Scientist: The target is the anti-sigma factor antagonist from Leptospira: MLIRSEIRENHIVLTVLEDILMDNSRDFHSEFEESMKTGNPEIISFFLGKVKFIDSSGIGIIIKVRNQVREKNGIVNIFGLNKSLNSVFRLSGLDKIVNLYTSEEFLSKYPIFQEFVDQNSK

The starting antibody Fv has heavy (HC) and light (LC) chains, each numbered sequentially: VH: EVQLVQSGAEVKKPGESLKISCKGSGYGYGELIDGWVRQMPGKGLEWMGIIYTFIDFTRYSPSFQGQVTISADKSITTAYLQWSSLKASDTAMYYCARLLVDKGDRIDLLWGQGTLVTVSS VL: DIVMTQTPLSSPVTLGQPASISCRSSQSLVDKGGTTLLSWLQQRPGQPPRLLIYEVSNRGSGVPDRFSGSGAGTDFTLKISRVEAEDVGVYYCMQLSYLPYTFGGGTKVEIK

Computed backbone of the complex, before any changes:
């Protein structure tokens, strides 16, 4: 199990439970596609608070998933990055094609997830 | 072993075009940025511009915007720096630099050996 | 553009003695994620640059522990605890926090 989903209205939060690496990128993509079958969400937010490492395959799969969401006119957000991953996302240019938020910024925009953020910030 | 290998030294005349290359070799984890750095004789280092390899987004330092073209071919792990019309003031050493992250989230910066470009009448 | 100012311009040092190089940026190098992408490079005579320190204080691969980096915000320092003959060269600070990326002007370390 690589992805746990929570949906509220048209917004799904996908908690990534393991690092996103070459060894699991195909399974990650499959679990993402399965998650998208529920509720027809328009806003897709990845919570990466449990992720410590991401390799080039993981960067590539995030781009692939983002493109799939954009094809359906959806929005892709990412939040909860640690400092090292924040650097990776900025230096890879991912910050130019997805929305990066701190957990505080995410709550400011999507207060419906207050309880989720409170439970996962500890 | 990971190395960057640049194309050989060039002797050119003003007005000529030139394209120099930088090819990655060995084992890289995740290549994030290919960049070009100029070092004029006896001077320091200057970023000329960069390309984010995953999204094919190029950004030039202001003094080099419109002066050079930076591109990459990811299928052969090669970055390029190109002039349409060289000037004598382009005489310099040109380094490629490749920013990457390894599996341990360690950031690394690899350098090519340099390409000396000499532009003289 | 973020201006990176290095001092001193030249640092003649007796073998075995410490050297200290300062780098100051024209604005904070702390990015939105709280990360500071300040690096130090060494360029030995006739050689390409080499990464010494990344992210303020982390040593690059194969870099001896006599090299250390420190600092925050706008003020950064590279220290060489005991200068060896092989440490002769020019040292640059470099920031990757904001585009365009910029270098300091360099500090020449030489044996007196």
């Amino acid at each position: 199990m690589l992805i746990r989903s929570e949906i509220r209205e048209n917004h799904i939060v996908l908690t990534v439970l393991e690092d996103i690496l070459m060894d699991n990128s195909r399974d990650f993509h499959s679990e993402f596609e399965e998650s998208m079958k529920t509720g027809n969400p328009e806003i897709i937010s990845f919570f990466l608070g449990k992720v410590k490492f991401i390799d080039s395959s993981g960067i590539g799969i995030i781009i692939k998933v983002r493109n799939q969401v954009r094809e359906k006119n959806g929005i892709v957000n990412i939040f909860g990055l640690n400092k090292s991953l924040n650097s990776v996302f900025r230096l890879s240019g991912l910050d130019k094609i997805v929305n990066l938020y701190t957990s505080e910024e995410f709550l400011s925009k999507y207060p419906i997830f207050q309880e989720f953020v409170d439970q996962n910030s500890k | 072993e990971v190395q960057l290998v640049q194309s050989g030294a060039e002797v050119k005349k003003p007005g000529e075009s030139l394209k120099i290359s930088c090819k990655g070799s060995g084992y890289g984890y995740g290549e994030l940025i290919d960049g070009w750095v100029r070092q004029m004789p006896g001077k320091g280092l200057e970023w000329m511009g960069i390309i984010y390899t995953f999204i094919d987004f190029t950004r030039y330092s202001p003094s080099f915007q419109g002066q050079v073209t930076i591109s990459a071919d990811k299928s052969i792990t090669t970055a390029y720096l190109q002039w349409s019309s060289l000037k004598a003031s382009d005489t310099a050493m040109y380094y490629c630099a490749r920013l990457l992250v390894d599996k341990g989230d360690r950031i690394d910066l690899l350098w090519g050996q340099g390409t000396l470009v000499t532009v003289s009448s | 553009d973020i201006v990176m100012t290095q001092t001193p311009l030249s640092s003649p040092v007796t073998l075995g003695q410490p050297a200290s190089i300062s780098c100051r940026s024209s604005q904070s190098l702390v990015d939105k994620g709280g990360t500071t992408l300040l690096s130090w490079l060494q360029q030995r005579p006739g050689q390409p640059p080499r990464l010494l320190i990344y992210e303020v204080s982390n040593r690059g691969s194969g870099v001896p522990d006599r090299f250390s980096g420190s600092g925050a915000g706008t003020d950064f320092t590279l220290k060489i605890s005991r200068v060896e003959a092989e440490d002769v060269g020019v040292y640059y600070c470099m920031q990757l926090s904001y585009l365009p990326y910029t270098f300091g002007g360099g500090t020449k370390v030489e044996i007196k």

Colleague: None of these binders has been made or assayed; structures and binding effects alike are predictions.

Scientist: The first mutant pairs HC Asp105Met with LC Gly33Phe. What happens?

Colleague: HC Asp105 rests against the target's Phe53 and Ser84, while LC Gly33 grazes its Lys83, Asn86 and Arg90. The pair is predicted to strengthen binding, making this mutant the reference, the best design so far. HC Met105 adds target Ile54, Leu85 and Val88, and LC Phe33 lies against target Asn86, Leu100, Tyr101 and Thr102. Both plausibly bury more nonpolar surface, though their contributions cannot be separated.

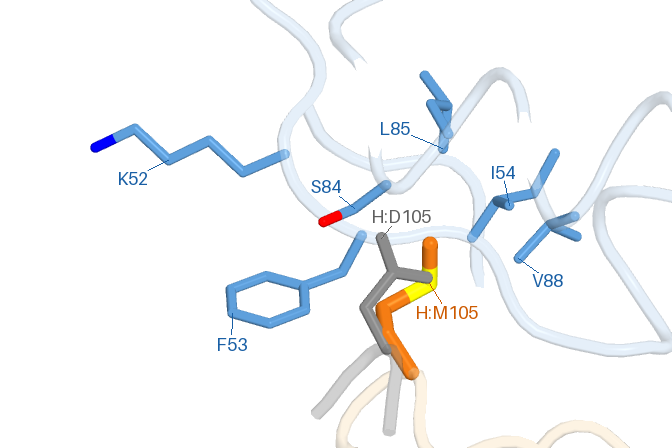
HC Asp105Met near target Phe53, Leu85 and Val88, with the old side chain gray, the new orange and the target blue. Here and below, any dashes link polar atoms that lie close in one sampled model; the text counts only contacts that most of the models share.

Scientist: What about adding HC Gly104Pro, LC Leu37Arg and LC Leu96Gly?

Colleague: The glycine brushes target Phe53; both leucines contact target Leu91, and LC Leu37 also meets Ser87. The modelled interface deteriorates sharply. Proline settles against Phe53, but LC Gly96 loses contact and LC Arg37 sits near target Arg90. Charge repulsion and lost packing are likely costs.

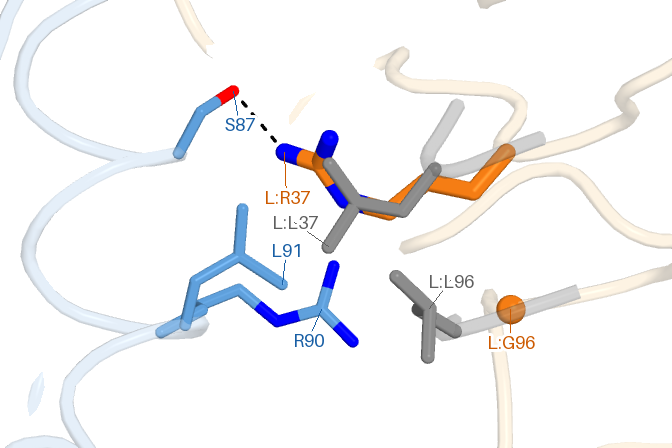
LC Leu37Arg and Leu96Gly beside target Ser87, Arg90 and Leu91.

Scientist: And LC Leu96Ile with LC Ser97Lys?

Colleague: The leucine touches target Leu91, and the serine's backbone hydrogen-bonds to target Arg90. Predicted binding is about the same, so the reference stays. Isoleucine contacts both residues and forms a backbone hydrogen bond to target Lys96, which the new lysine only skims. The gains and losses may cancel.

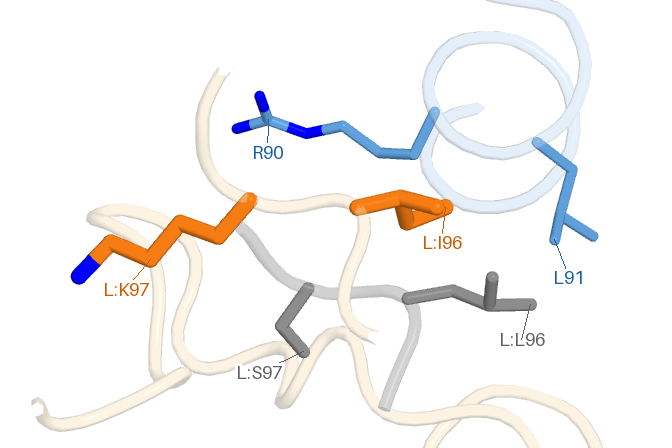
LC Leu96Ile and Ser97Lys with target Arg90 and Leu91.

Scientist: What does HC Tyr29Ser do alone?

Colleague: In the reference, this CDR-H1 tyrosine leans on target Ser57 and Gly60. The mutant is far more likely to bind, by the model, and becomes the reference. Serine scarcely reaches target Ser56, but HC Leu32 and Ile33 gain contact with target Leu91. Removing the ring may let the loop settle better.

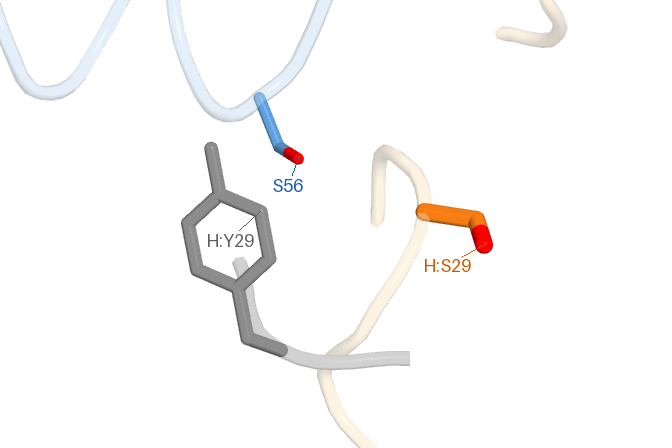
HC Tyr29Ser near target Ser56, with the old binder laid onto the new pose.

Scientist: Suppose we combine HC Ser29Arg and LC Phe33Trp.

Colleague: The serine lies just within reach of target Ser56; the phenylalanine covers target Asn86 and Leu100 through Thr102. These changes are predicted to weaken binding. Arginine finds no lasting partner, and tryptophan trades target Tyr101 for Arg90. Either larger side chain could fit less well.

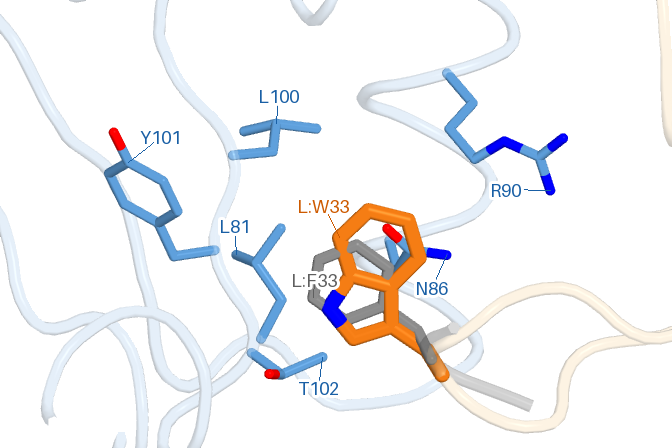
LC Phe33Trp among target Asn86, Arg90, Leu100 and Tyr101.

Scientist: How about HC Gly30Thr with LC Phe33Ser?

Colleague: The glycine grazes target Ser56, and the phenylalanine occupies that same patch around target Leu100. Binding is predicted to weaken greatly. Threonine meets target Asp55 and serine hydrogen-bonds to target Asn86, but the pose shifts and several HC contacts with target Leu91 vanish. Losing the aromatic ring may remove an anchor.

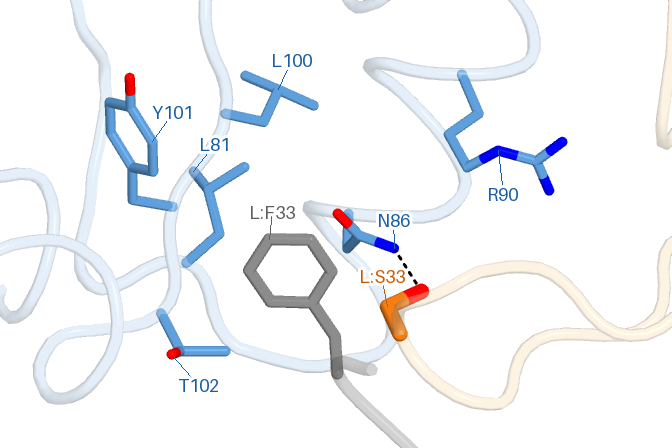
LC Phe33Ser with target Asn86, Leu100, Tyr101 and Thr102.

Scientist: What follows from HC Lys103Asn, LC Thr35Glu and LC Tyr98Gln?

Colleague: The threonine hydrogen-bonds to target Asn86 and touches Ser87; the lysine and tyrosine merely brush target Phe53 and Arg90, respectively. By the model, this mutant is much less likely to bind. Glutamate contacts target Lys83 instead, asparagine stays peripheral, and glutamine has no stable contact. The lost hydrogen bond may matter, but no change is isolated.

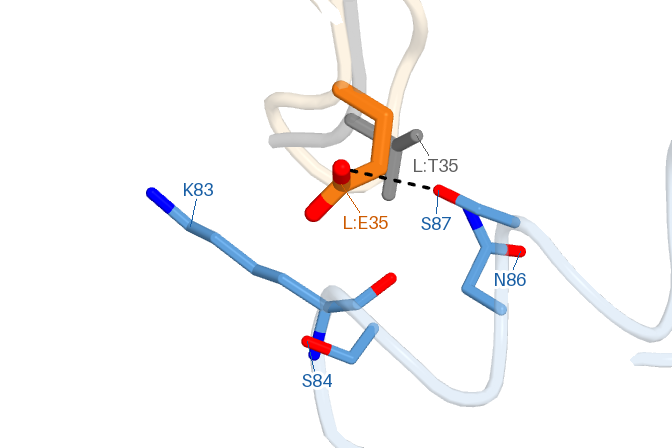
LC Thr35Glu beside target Lys83, Asn86 and Ser87.

Scientist: And HC Ser29Gly, HC Phe54Ser and LC Leu37Phe together?

Colleague: HC Ser29 skims target Ser56, HC Phe54 presses against target Ser56, Ile59 and Ile63, and LC Leu37 meets target Arg90 and Leu91. The modelled interface deteriorates badly. The pose moves, glycine makes no lasting contact, and HC Ser54 hardly reaches the target, although LC Phe37 adds target Ser87. Uncovering the two isoleucines is a plausible cost.

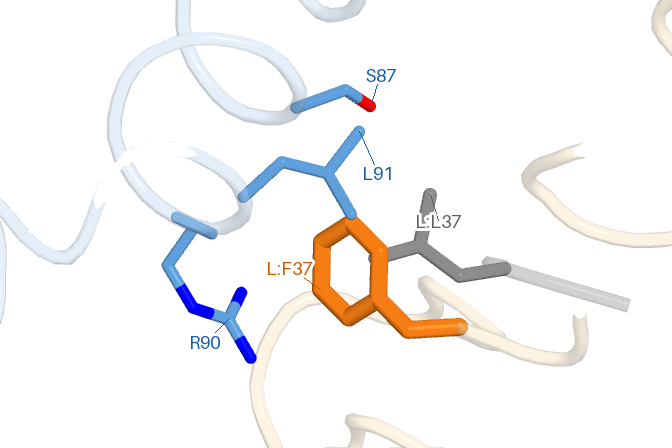
LC Leu37Phe near target Ser87, Arg90 and Leu91.

Scientist: What of HC Gly30Leu, LC Asp31Asn and LC Phe33Thr?

Colleague: The glycine borders target Ser56, and the phenylalanine covers the Leu100 patch. The aspartate forms a salt bridge with target Arg90 and a hydrogen bond with Asn86. Predicted binding is far weaker. In a shifted pose, neither leucine nor asparagine holds a contact, and threonine keeps only target Asn86. Losing both charge and ring probably loosens CDR-L1.

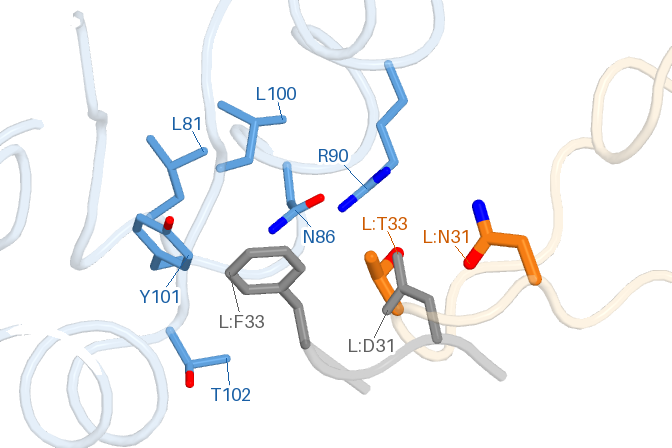
LC Phe33Thr and Asp31Asn with target Asn86, Arg90 and Leu100.

Scientist: What does HC Gly30Thr do by itself?

Colleague: The glycine has only that faint contact with target Ser56, and predicted binding is essentially unchanged. Threonine rests on Ser56 and hydrogen-bonds to its backbone, perhaps just repaying the cost of displacing water. This points to LC Phe33Ser as the likely liability in the earlier pair.

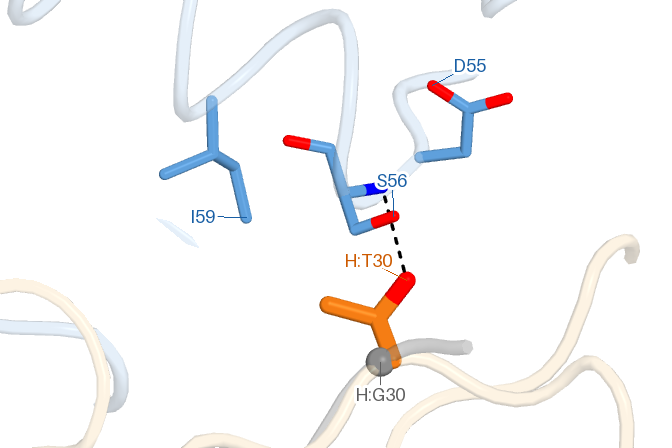
HC Gly30Thr beside target Asp55, Ser56 and Ile59.

Scientist: And HC Gly30Thr together with HC Ile33Ala and HC Phe57Asp?

Colleague: The glycine is by target Ser56, the isoleucine on target Leu91 and the phenylalanine on target Lys96. The modelled interface improves, and all three changes enter the reference. Threonine repeats its hydrogen bond, alanine and aspartate make only glancing contacts, and HC Arg59 now lies against Lys96. Since threonine alone is neutral, the gain presumably involves at least one other change. Aspartate might suit the nearby positive charge, but no salt bridge appears, and the contacts leave the result largely unexplained.

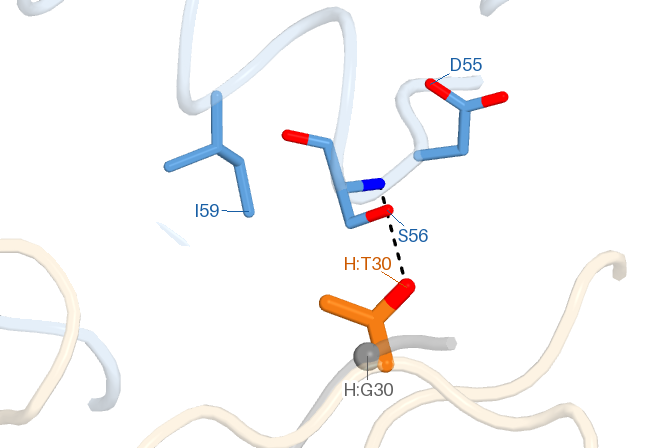
HC Gly30Thr in the triple mutant, with target Asp55, Ser56 and Ile59.

Scientist: From there, how do HC Met105Leu and LC Lys32Ser fare?

Colleague: The methionine fills the patch between target Phe53 and Val88. The lysine touches target Thr102, hydrogen-bonds to the Leu100 backbone and forms a salt bridge with Glu105. The mutant is about as likely to bind, by the model, and is not kept. Leucine retains target Phe53, Ser84 and Leu85, while serine hydrogen-bonds to target Glu105, which apparently suffices.

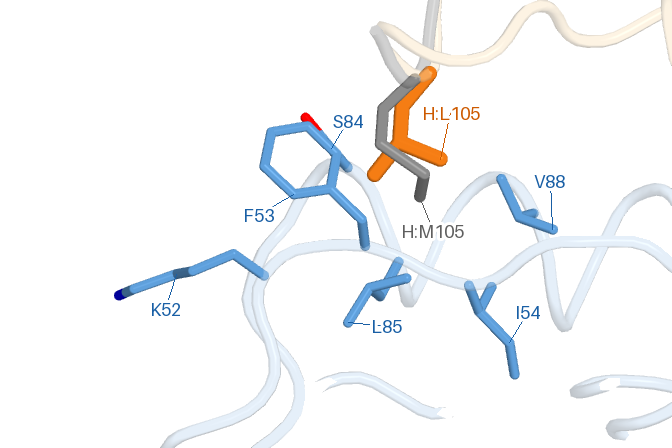
HC Met105Leu among target Phe53, Ile54, Leu85 and Val88.

Scientist: What about HC Asp57Glu with LC Gly34Thr?

Colleague: The aspartate grazes target Lys96, and the glycine target Lys83. Predicted binding holds level, leaving the reference in place. Glutamate remains marginal, and threonine hydrogen-bonds to Lys83. Such contacts at the rim may add little because water competes for them.

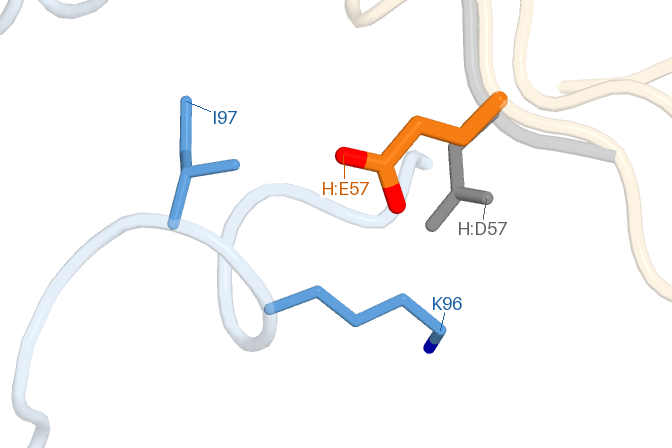
HC Asp57Glu near target Lys96 and Ile97.

Scientist: And LC Leu37Ile?

Colleague: The leucine contacts target Arg90 and Leu91. The modelled interface is about as good, so the reference stands. Isoleucine keeps only Leu91, which LC Leu96 stops touching. A similar nonpolar side chain seems adequate here.

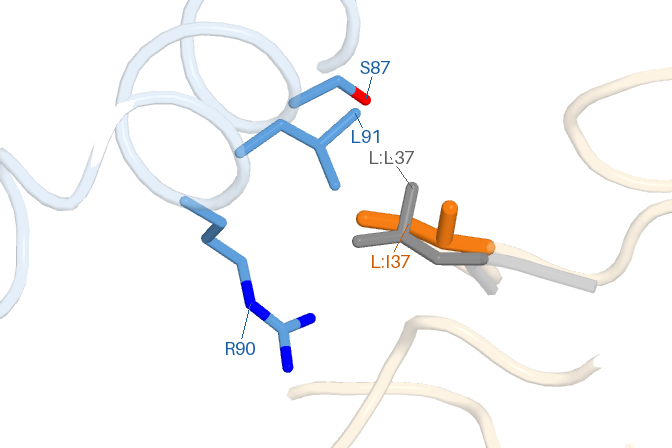
LC Leu37Ile with target Ser87, Arg90 and Leu91.

Scientist: Which design is best overall?

Colleague: The one carrying HC Tyr29Ser, Gly30Thr, Ile33Ala, Phe57Asp and Asp105Met, plus LC Gly33Phe. It is predicted to bind far better than the start: VH: EVQLVQSGAEVKKPGESLKISCKGSGYGSTELADGWVRQMPGKGLEWMGIIYTFIDDTRYSPSFQGQVTISADKSITTAYLQWSSLKASDTAMYYCARLLVDKGMRIDLLWGQGTLVTVSS VL: DIVMTQTPLSSPVTLGQPASISCRSSQSLVDKFGTTLLSWLQQRPGQPPRLLIYEVSNRGSGVPDRFSGSGAGTDFTLKISRVEAEDVGVYYCMQLSYLPYTFGGGTKVEIK

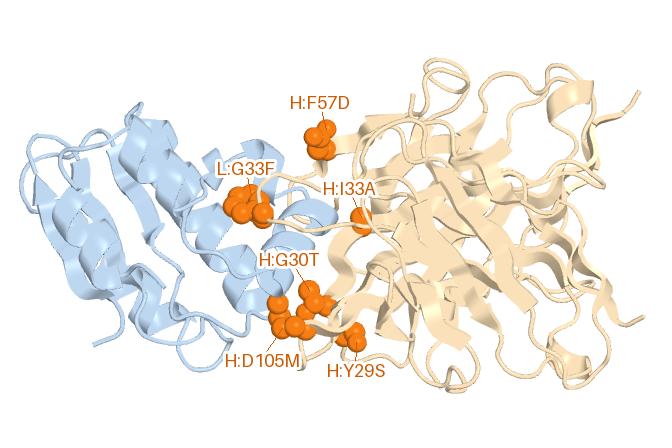
The whole final complex, target pale blue and binder pale orange, with side chains that differ from the start as orange spheres.

Scientist: So what does this target want from a binder?

Colleague: The predictions favor nonpolar cover for target Leu91, supplied by HC Leu32, Tyr52, Leu99 and Ile107 and by LC Leu37 and Leu96. Around that center, they favor methionine or leucine at HC 105, phenylalanine at LC 33 and HC 54, and a small serine at HC 29. LC Asp31 and Thr35 provide polar partners for target Asn86, with the aspartate also pairing with target Arg90. Much of this is inferred from combined changes.

They argue against stripping those phenylalanine rings, placing bulk at HC 29, or putting positive charge at LC 37 beside target Arg90. Extra hydrogen bonds at the rim bring little predicted benefit on their own.